Mutating a nanobody against a winged helix-turn-helix protein from Rothia

The target was a winged helix-turn-helix domain-containing protein from Rothia, possibly just one domain of it.

Target sequence: MSPEPVLSEPSPLPKLHEFMPAVLSYLSDGSVRTSKEIRSAVAEALGLSSRQLAAKLPSGRLVYADRTYWAYKYLEQWGAVKSPQHAHFVIMDKGRGLMVGMHYRRGGCQ

Starting nanobody: QVQLQESGGGLVQAGGSLRLSCAASGSSISDLPVGWYRQAPGKQREFVAISLGPAPYYAGSVKGRFTISRDNAKNTVYLQMNSLEPEDTAVYYCNVGLDRRFYWGQGTQVTVSA

Folding the sequences together gives this model.
């Protein structure tokens, strides 16, 4: 058995700051979206594997769901999104401005 | 659980500088976003700055004057405030989110005299 090269042993999921641009991008068309829709769309956008989707916190909550929750809660607290009703979110102008400065920006040439 | 303590506030003349500290105990904040907010008398609490990922984000009114930084060994986040204006007068708070709750410090008063 030959040893496997160890090129990278990162955390099992992207970090919170990587979830935030994905949330903003999904909301960028101005639609009001539910927390469940956001969670599903962000998981797809980040390309999360079955193992990443199943990973749990010590509390038993799913890691990706918890990071998505914190992503939109922080964005809401600083005015980038708002909640027009329980568990629904929509992007604000401040949130559109933040997309330019964040790690996961849209590509834009041509 | 996490407890946050702000310090470094005070009275300063316009154009002056202050450095605020947000020291955390009970849990590490190294991997958590830490935000700074402020509340002037009679106003709502407003966002100032957040340490988030590879680059911080600032409110437009403080961009270029304020700088957020971390010292993970001290479990502490700083806000360097330069070119202070009387409109910066407020109680400054830091916060962090953990276990589905936001935790806030008690605040530190910053007063900028003309």
């Amino acid at each position: 058995m030959s040893p496997e090269p160890v090129l990278s042993e990162p955390s099992p999921l992207p970090k919170l700051h990587e979830f935030m641009p994905a949330v903003l991008s999904y909301l960028s068309d101005g639609s009001v979206r539910t927390s469940k829709e956001i969670r599903s769309a962000v998981a797809e956008a980040l390309g999360l594997s079955s193992r990443q989707l199943a990973a749990k916190l010590p509390s038993g909550r799913l890691v990706y769901a918890d990071r998505t929750y914190w992503a939109y809660k922080y964005l809401e607290q600083w005015g980038a999104v708002k909640s027009p009703q329980h568990a629904h979110f929509v992007i604000m102008d401040k949130g559109r401005g933040l997309m330019v400065g964040m790690h996961y920006r849209r590509g834009g040439c041509q | 659980q996490v407890q946050l303590q702000e310090s470094g506030g005070g009275l300063v003349q316009a154009g002056g500088s202050l450095r605020l500290s947000c020291a955390a105990s009970g849990s590490s904040i190294s991997d958590l976003p830490v935000g700074w907010y402020r509340q002037a008398p009679g106003k709502q609490r407003e966002f100032v700055a957040i340490s988030l990922g590879p680059a911080p984000y600032y409110a437009g009114s403080v961009k270029g004057r304020f700088t957020i930084s971390r010292d993970n060994a001290k479990n502490t986040v700083y806000l360097q405030m330069n070119s202070l204006e009387p409109e910066d007068t407020a109680v400054y708070y830091c916060n962090v989110g953990l276990d589905r709750r936001f935790y806030w410090g008690q605040g530190t008063q910053v007063t900028v005299s003309a």

All structures and outcomes here were computed by a model, and none was tested experimentally. Numbering runs sequentially along each chain, without an antibody scheme.

The starting design, the first lead, sat mostly against helices. Its CDR1 residue P33 touched target L16 and Y74, while CDR2 covered target H17, M20, Y74, W78 and L98. CDR3 stretched from target R61 and D66 to Q77, and the framework added contacts with target Q77 and W78.

Round 1. The binder mutations were Y to L at position 57, R to G at 100 and F to L at 102. Y57 had touched target W78 and L98, R100 had formed a salt bridge with target D66, and F102 had covered target W70, K73, Y74 and Q77. The set was predicted to impair binding severely. No reliable pose emerged, perhaps because so much contact surface was removed at once.

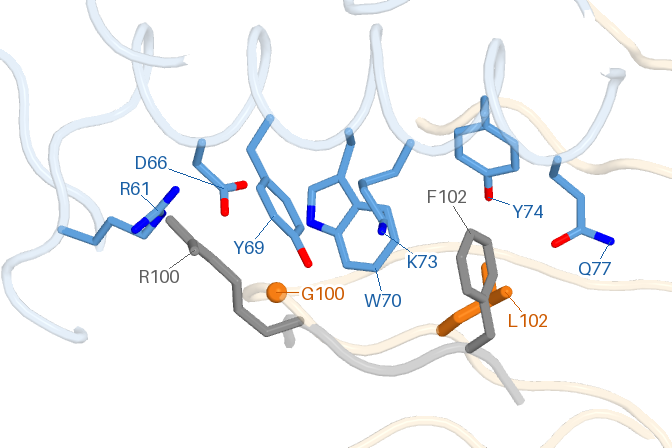
R100G and F102L near target D66, W70 and Y74, with old side chains gray, new ones orange and target residues blue. Here and below, any dashes link polar atoms that lie close in one sampled model; the discussion ignores those that don't recur across predictions.

Round 2. Binder P became F at position 33, G became A at 53 and N became T at 95. P33 had rested on target L16 and Y74, G53 had grazed target H17, and N95 had hydrogen-bonded to target Q77. This was expected to hurt greatly. The model could not place the binder confidently, and no single cause could be identified.

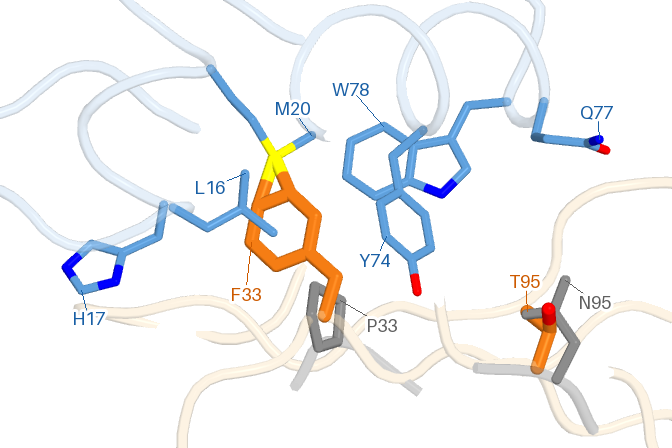
P33F and N95T near target L16, Y74 and Q77.

Round 3. A single mutation, R to K at binder position 100, replaced the arginine that lay against target R61 and Y69 and paired with D66. It was predicted to impair binding, and the pose became uncertain. Lysine kept the charge, so arginine's reach or broader hydrogen bonding may have mattered in this setting.

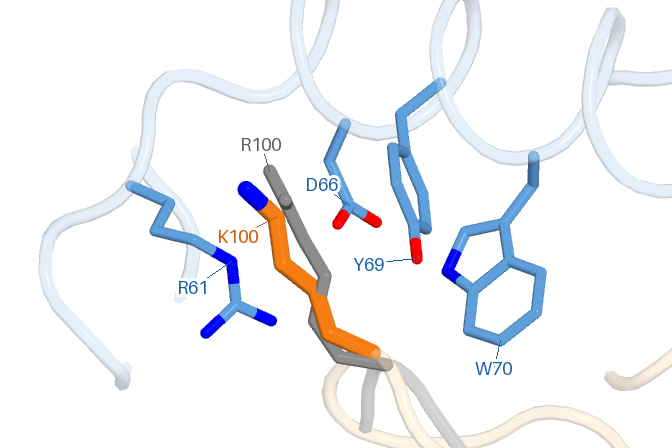
R100K near target R61, D66 and Y69.

Round 4. The binder took D to N at position 31, Y to W at 57 and G to A at 97. D31 had no stable contact, Y57 lay on target W78 and L98, and G97's backbone hydrogen-bonded to target Y74. Together they were expected to hurt badly. No dependable pose remained, possibly through crowding at 57 or 97.

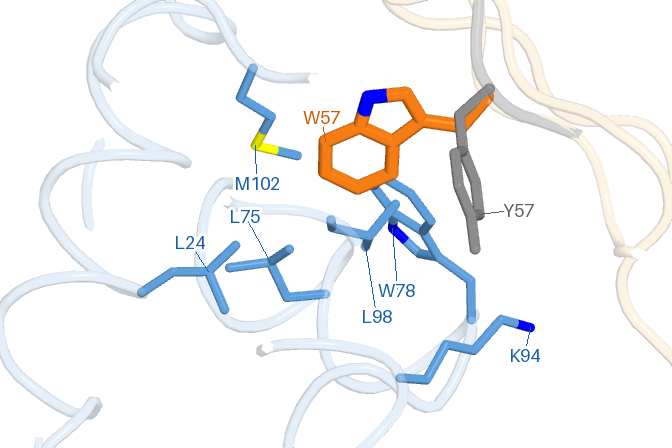
Y57W, overlaid on the earlier pose, near target W78, L98 and M102.

Round 5. Binder L became T at position 52, P became H at 54 and N became S at 95. L52 had touched target H17, M20 and W78, P54 had touched H17, and N95 had bonded to Q77. Predicted binding was essentially unchanged, and the lead stayed. H54 still met target H17, while T52 and S95 made only faint contact, suggesting that the lost interactions were dispensable here.

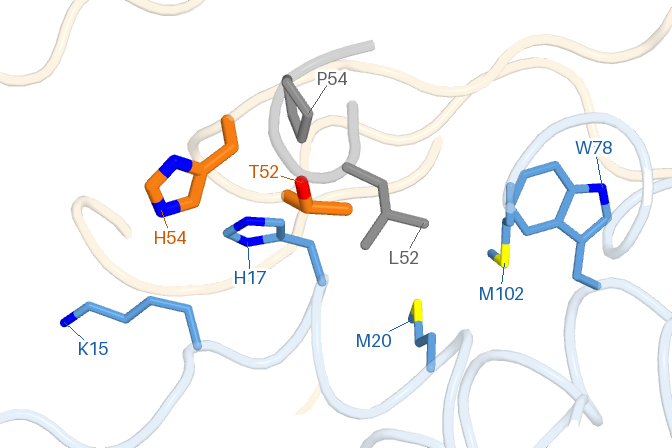
L52T and P54H near target H17, M20 and W78.

Round 6. The binder mutations were G to S at position 53, Y to R at 57 and R to K at 101. G53 had skimmed target H17, Y57 had covered target W78 and L98, and R101 had brushed target W70. They were predicted to improve binding, and this became the current lead. S53 gained a backbone hydrogen bond to target H17, which L52 no longer leaned on. R57 reached target M102, and K101 remained peripheral. The new bond may have helped, but no mutation was tested alone.

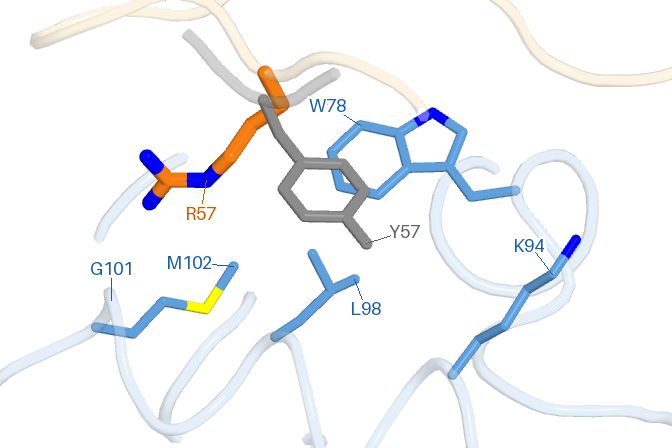
Y57R near target W78, L98 and M102.

Round 7. Binder R went back to Y at position 57, with G to N at 97 and L to R at 98. R57 had touched target M102, G97 had bonded to target Y74, and binder L98 had grazed target W70. The combination was expected to hurt heavily and gave no trustworthy pose. Tyrosine had been accommodated earlier, so the CDR3 mutations were likelier causes.

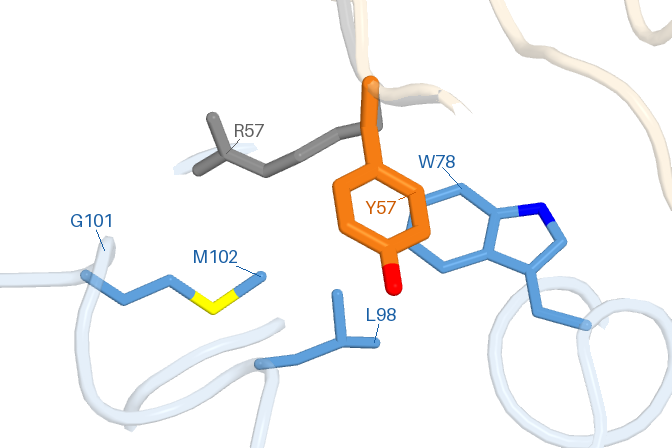
R57Y, overlaid on the earlier pose, near target W78 and M102.

Round 8. N to L at binder position 95 replaced the amide that hydrogen-bonded to target Q77. This was predicted to impair binding. L95 scarcely reached Q77, although binder Y37, L52 and R57 gained contacts. Serine had lost the same bond without an overall cost in round 5, so leucine's greasy bulk may have been the problem.

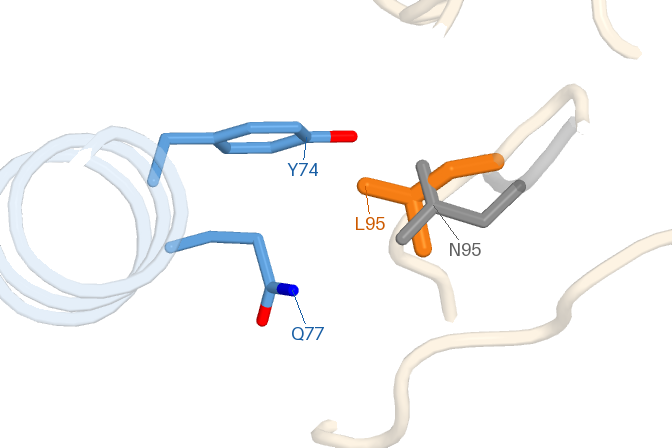
N95L near target Y74 and Q77.

Round 9. Binder S became D at position 28, a CDR1 site without lasting target contact. The mutation was expected to make little difference, and the lead was retained. The aspartate also stayed clear of the target, which probably left its charge without a partner.

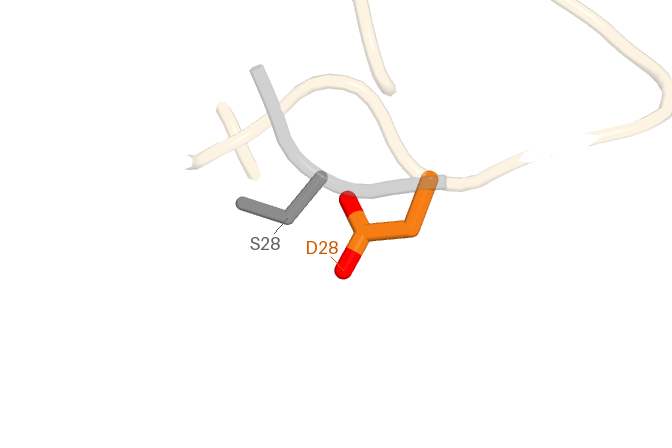
S28D, with no target residue close enough to draw.

Round 10. K to W at binder position 101 replaced a lysine that only brushed target W70. Binding was predicted to be strongly impaired, with no confident placement. The slight original contact did not explain this, though a large ring might have disturbed CDR3's shape.

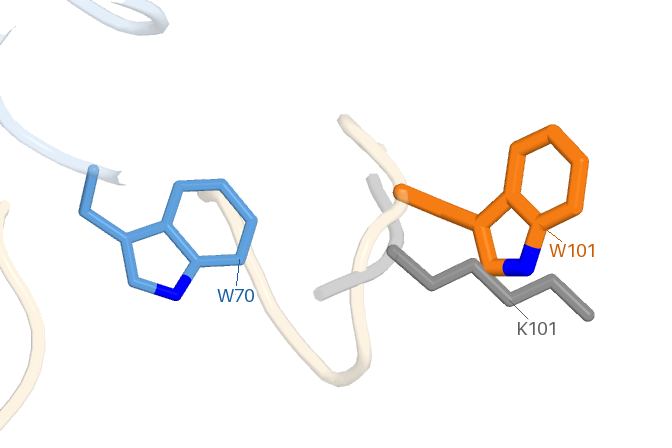
K101W near target W70.

Round 11. The binder received S to D at position 28, R to K at 100 and F to L at 102. S28 was outside the interface, R100 paired with target D66, and F102 spanned target W70 to Q77. The trio was expected to help and became the current lead. K100 traded the salt bridge for a backbone hydrogen bond with target D66, and L102 kept only target W70. Binder D31 gained a salt bridge to target K15 and binder L98 met target L57, while P33's bond to target Y74 and some packing on W78 disappeared. Lysine had hurt alone, so its value apparently depended on its surroundings.

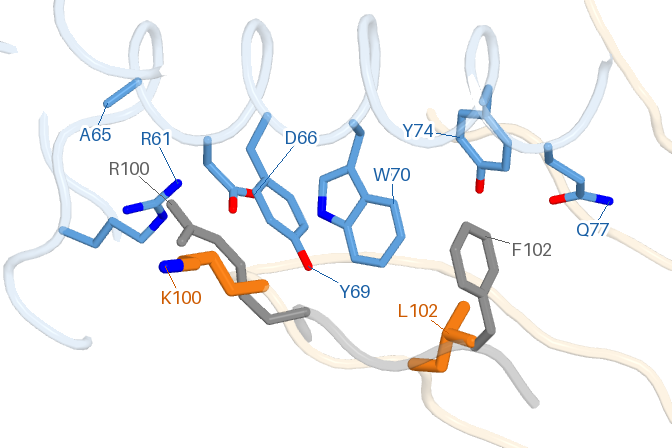
R100K and F102L near target R61, D66 and W70.

Round 12. K returned to R at binder position 100, where lysine had touched target R61 and Y69 and made a backbone bond with D66. The reversal was predicted to impair binding. Arginine kept those contacts but also approached the positive target R39. Binder D99 gained a salt bridge to target R61, while binder L98 left target L57. Repulsion or lost packing may explain why this background favored lysine.

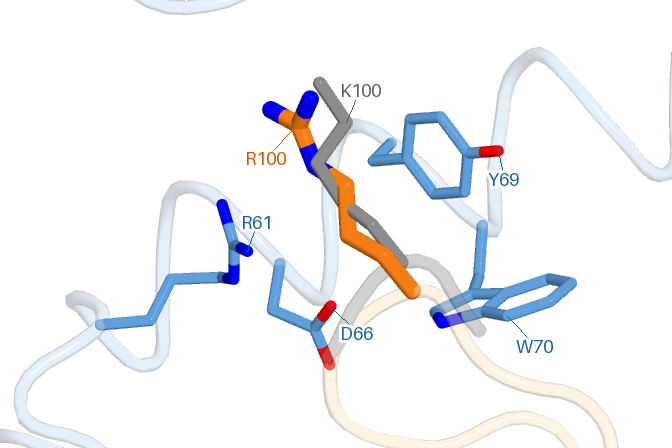
K100R near target R61, D66 and Y69.

Round 13. Binder P became V at position 33, G became V at 97 and D became P at 99. P33 had touched target L16, G97 had skimmed target W70 and Y74, and D99 had touched target L57 and hydrogen-bonded to S59 and D66. These were expected to hurt severely, and no credible pose resulted. Valine and proline both restrict the backbone and may have distorted CDR3.

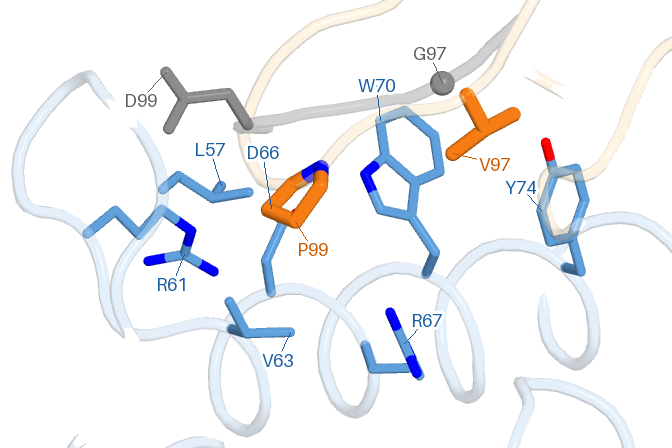
D99P and G97V, overlaid on the earlier pose, near target L57, D66 and W70.

Round 14. The binder mutations were R to Y at position 57, K to R at 100 and K to Q at 101. R57 now lay on target W78, K100 on target R61 and Y69, and K101 lightly on target W70. A large impairment of binding was predicted. The pose shifted: Y57 kept target W78 and R100 regained its salt bridge, but binder D31, P33 and Y37 lost interactions with target K15, L16 and Q77. Those losses may have outweighed the gains.

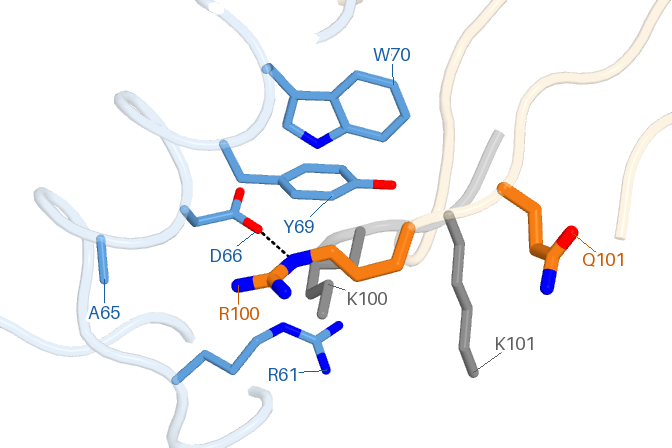
K100R and K101Q near target D66, Y69 and W70.

Round 15. Binder P became I at position 33, G became W at 97 and L became W at 98. P33 had contacted target L16, G97 had grazed target W70 and Y74, and binder L98 had met target L57. This was expected to hurt greatly. The placement was unreliable, plausibly because adjacent tryptophans overfilled the space.

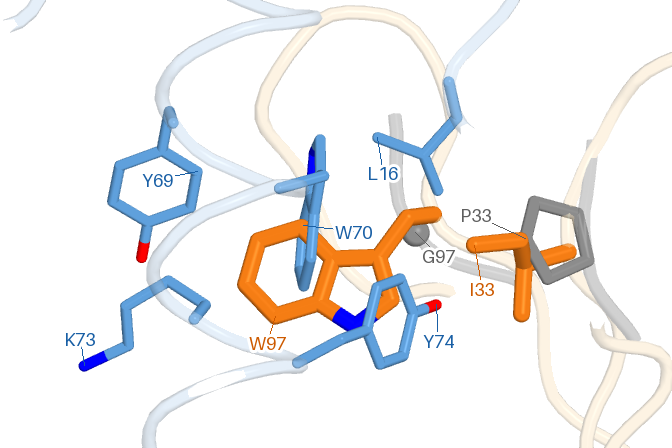
G97W and P33I, overlaid on the earlier pose, near target L16, W70 and Y74.

Round 16. The binder took R to K at position 57, L to F at 98 and L to S at 102. The old residues had rested on target W78, L57 and W70, respectively. The set was predicted to impair binding. In a shifted pose, K57 and F98 kept their partners, but S102 hardly reached target W70. Losing nonpolar cover on that ring was a possible cause.

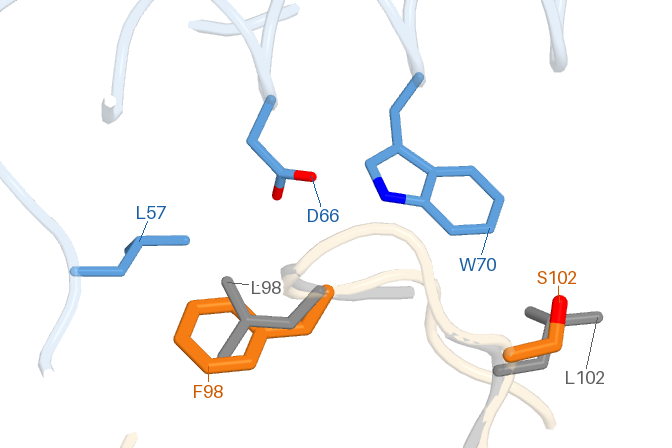
L98F and L102S near target L57 and W70.

Round 17. Binder P became V at position 33, D became Q at 99 and K became W at 100. P33 had touched target L16, D99 had bonded to target S59 and D66, and K100 had lain along target R61 and Y69. They were expected to hurt badly, leaving no convincing pose. Disruption of the polar contacts around target D66 may have contributed.

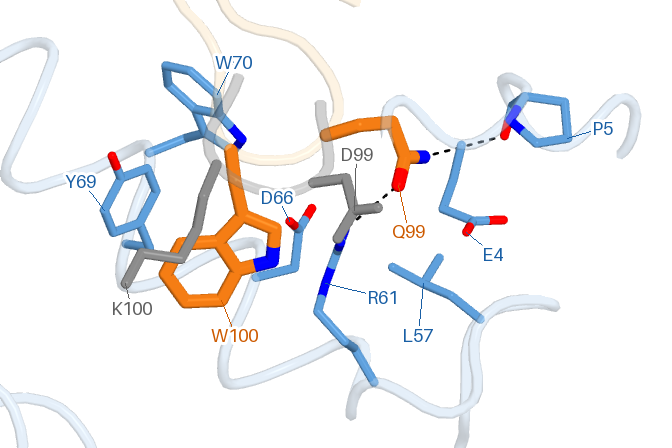
K100W and D99Q near target R61, D66 and Y69.

Round 18. P to L at binder position 33 replaced a proline whose packing was confined to target L16. It was predicted to improve binding and became the current lead. Leucine reached target L16, M20 and Y74, apparently filling a hydrophobic patch. Binder D31 moved its salt bridge from target K15 to R67 and gained a backbone-to-backbone hydrogen bond with target L16, perhaps because removing proline freed the loop.

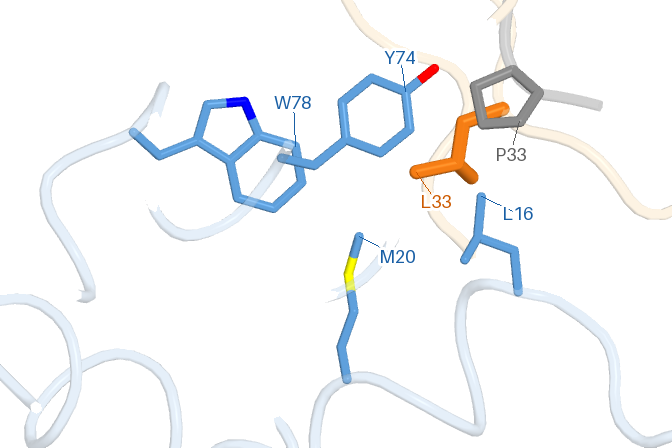
P33L near target L16, M20 and Y74.

Round 19. Binder L became I at position 52, S became F at 53 and G became Y at 97. L52 had touched target H17 and W78, while S53 and G97 made backbone hydrogen bonds with target H17 and Y74. Predicted binding was severely impaired, and no pose was secure. Aromatic rings probably crowded sites that had held small residues.

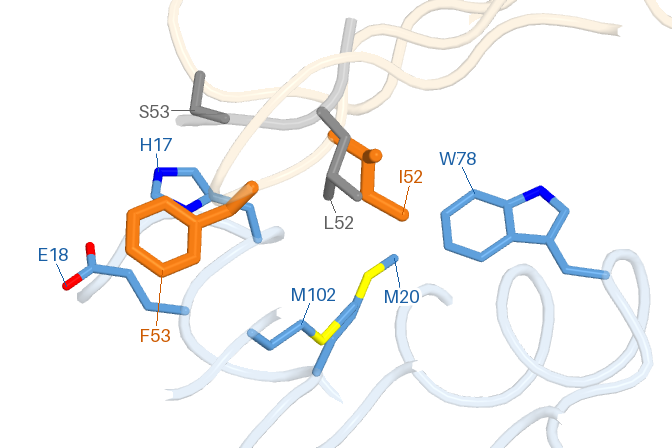
L52I and S53F, overlaid on the earlier pose, near target H17, M20 and W78.

The best design came from round 18. It carried S28D, P33L, G53S, Y57R, R100K, R101K and F102L, had a confidently modelled interface, and was predicted to bind far better than the start.

Final nanobody: QVQLQESGGGLVQAGGSLRLSCAASGSDISDLLVGWYRQAPGKQREFVAISLSPAPRYAGSVKGRFTISRDNAKNTVYLQMNSLEPEDTAVYYCNVGLDKKLYWGQGTQVTVSA

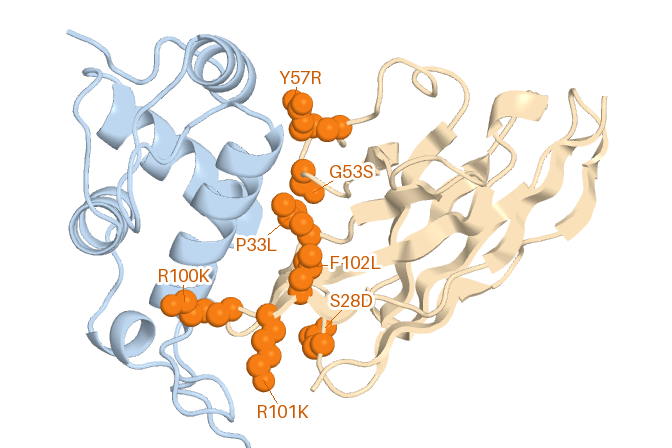
The final complex, with the target pale blue, the binder pale orange and side chains that differ from the start as orange spheres.

The predictions favored nonpolar cover over the target's helices. Leucine at binder position 33, against target L16, M20 and Y74, was the clearest single gain. Binder I50, L52 and R57 covered target W78, L102 covered target W70, and binder L98 met target L57.

Polar contacts framed this core: binder D31 with target R67 and L16, Y37 with target Q77, S53 with target H17, and D99 with target S59 and D66. Position 100 suited a long, positive side chain, with lysine preferred only once D28 and L102 were present in the lead.

The predictions also favored keeping glycine at binder position 97, whose backbone bonded to target Y74. Every replacement there fared badly, though always alongside other mutations. Leucine at 95 and tryptophan at 101 were each disfavored alone, and combinations adding large aromatic rings to the binding loops were consistently expected to hurt.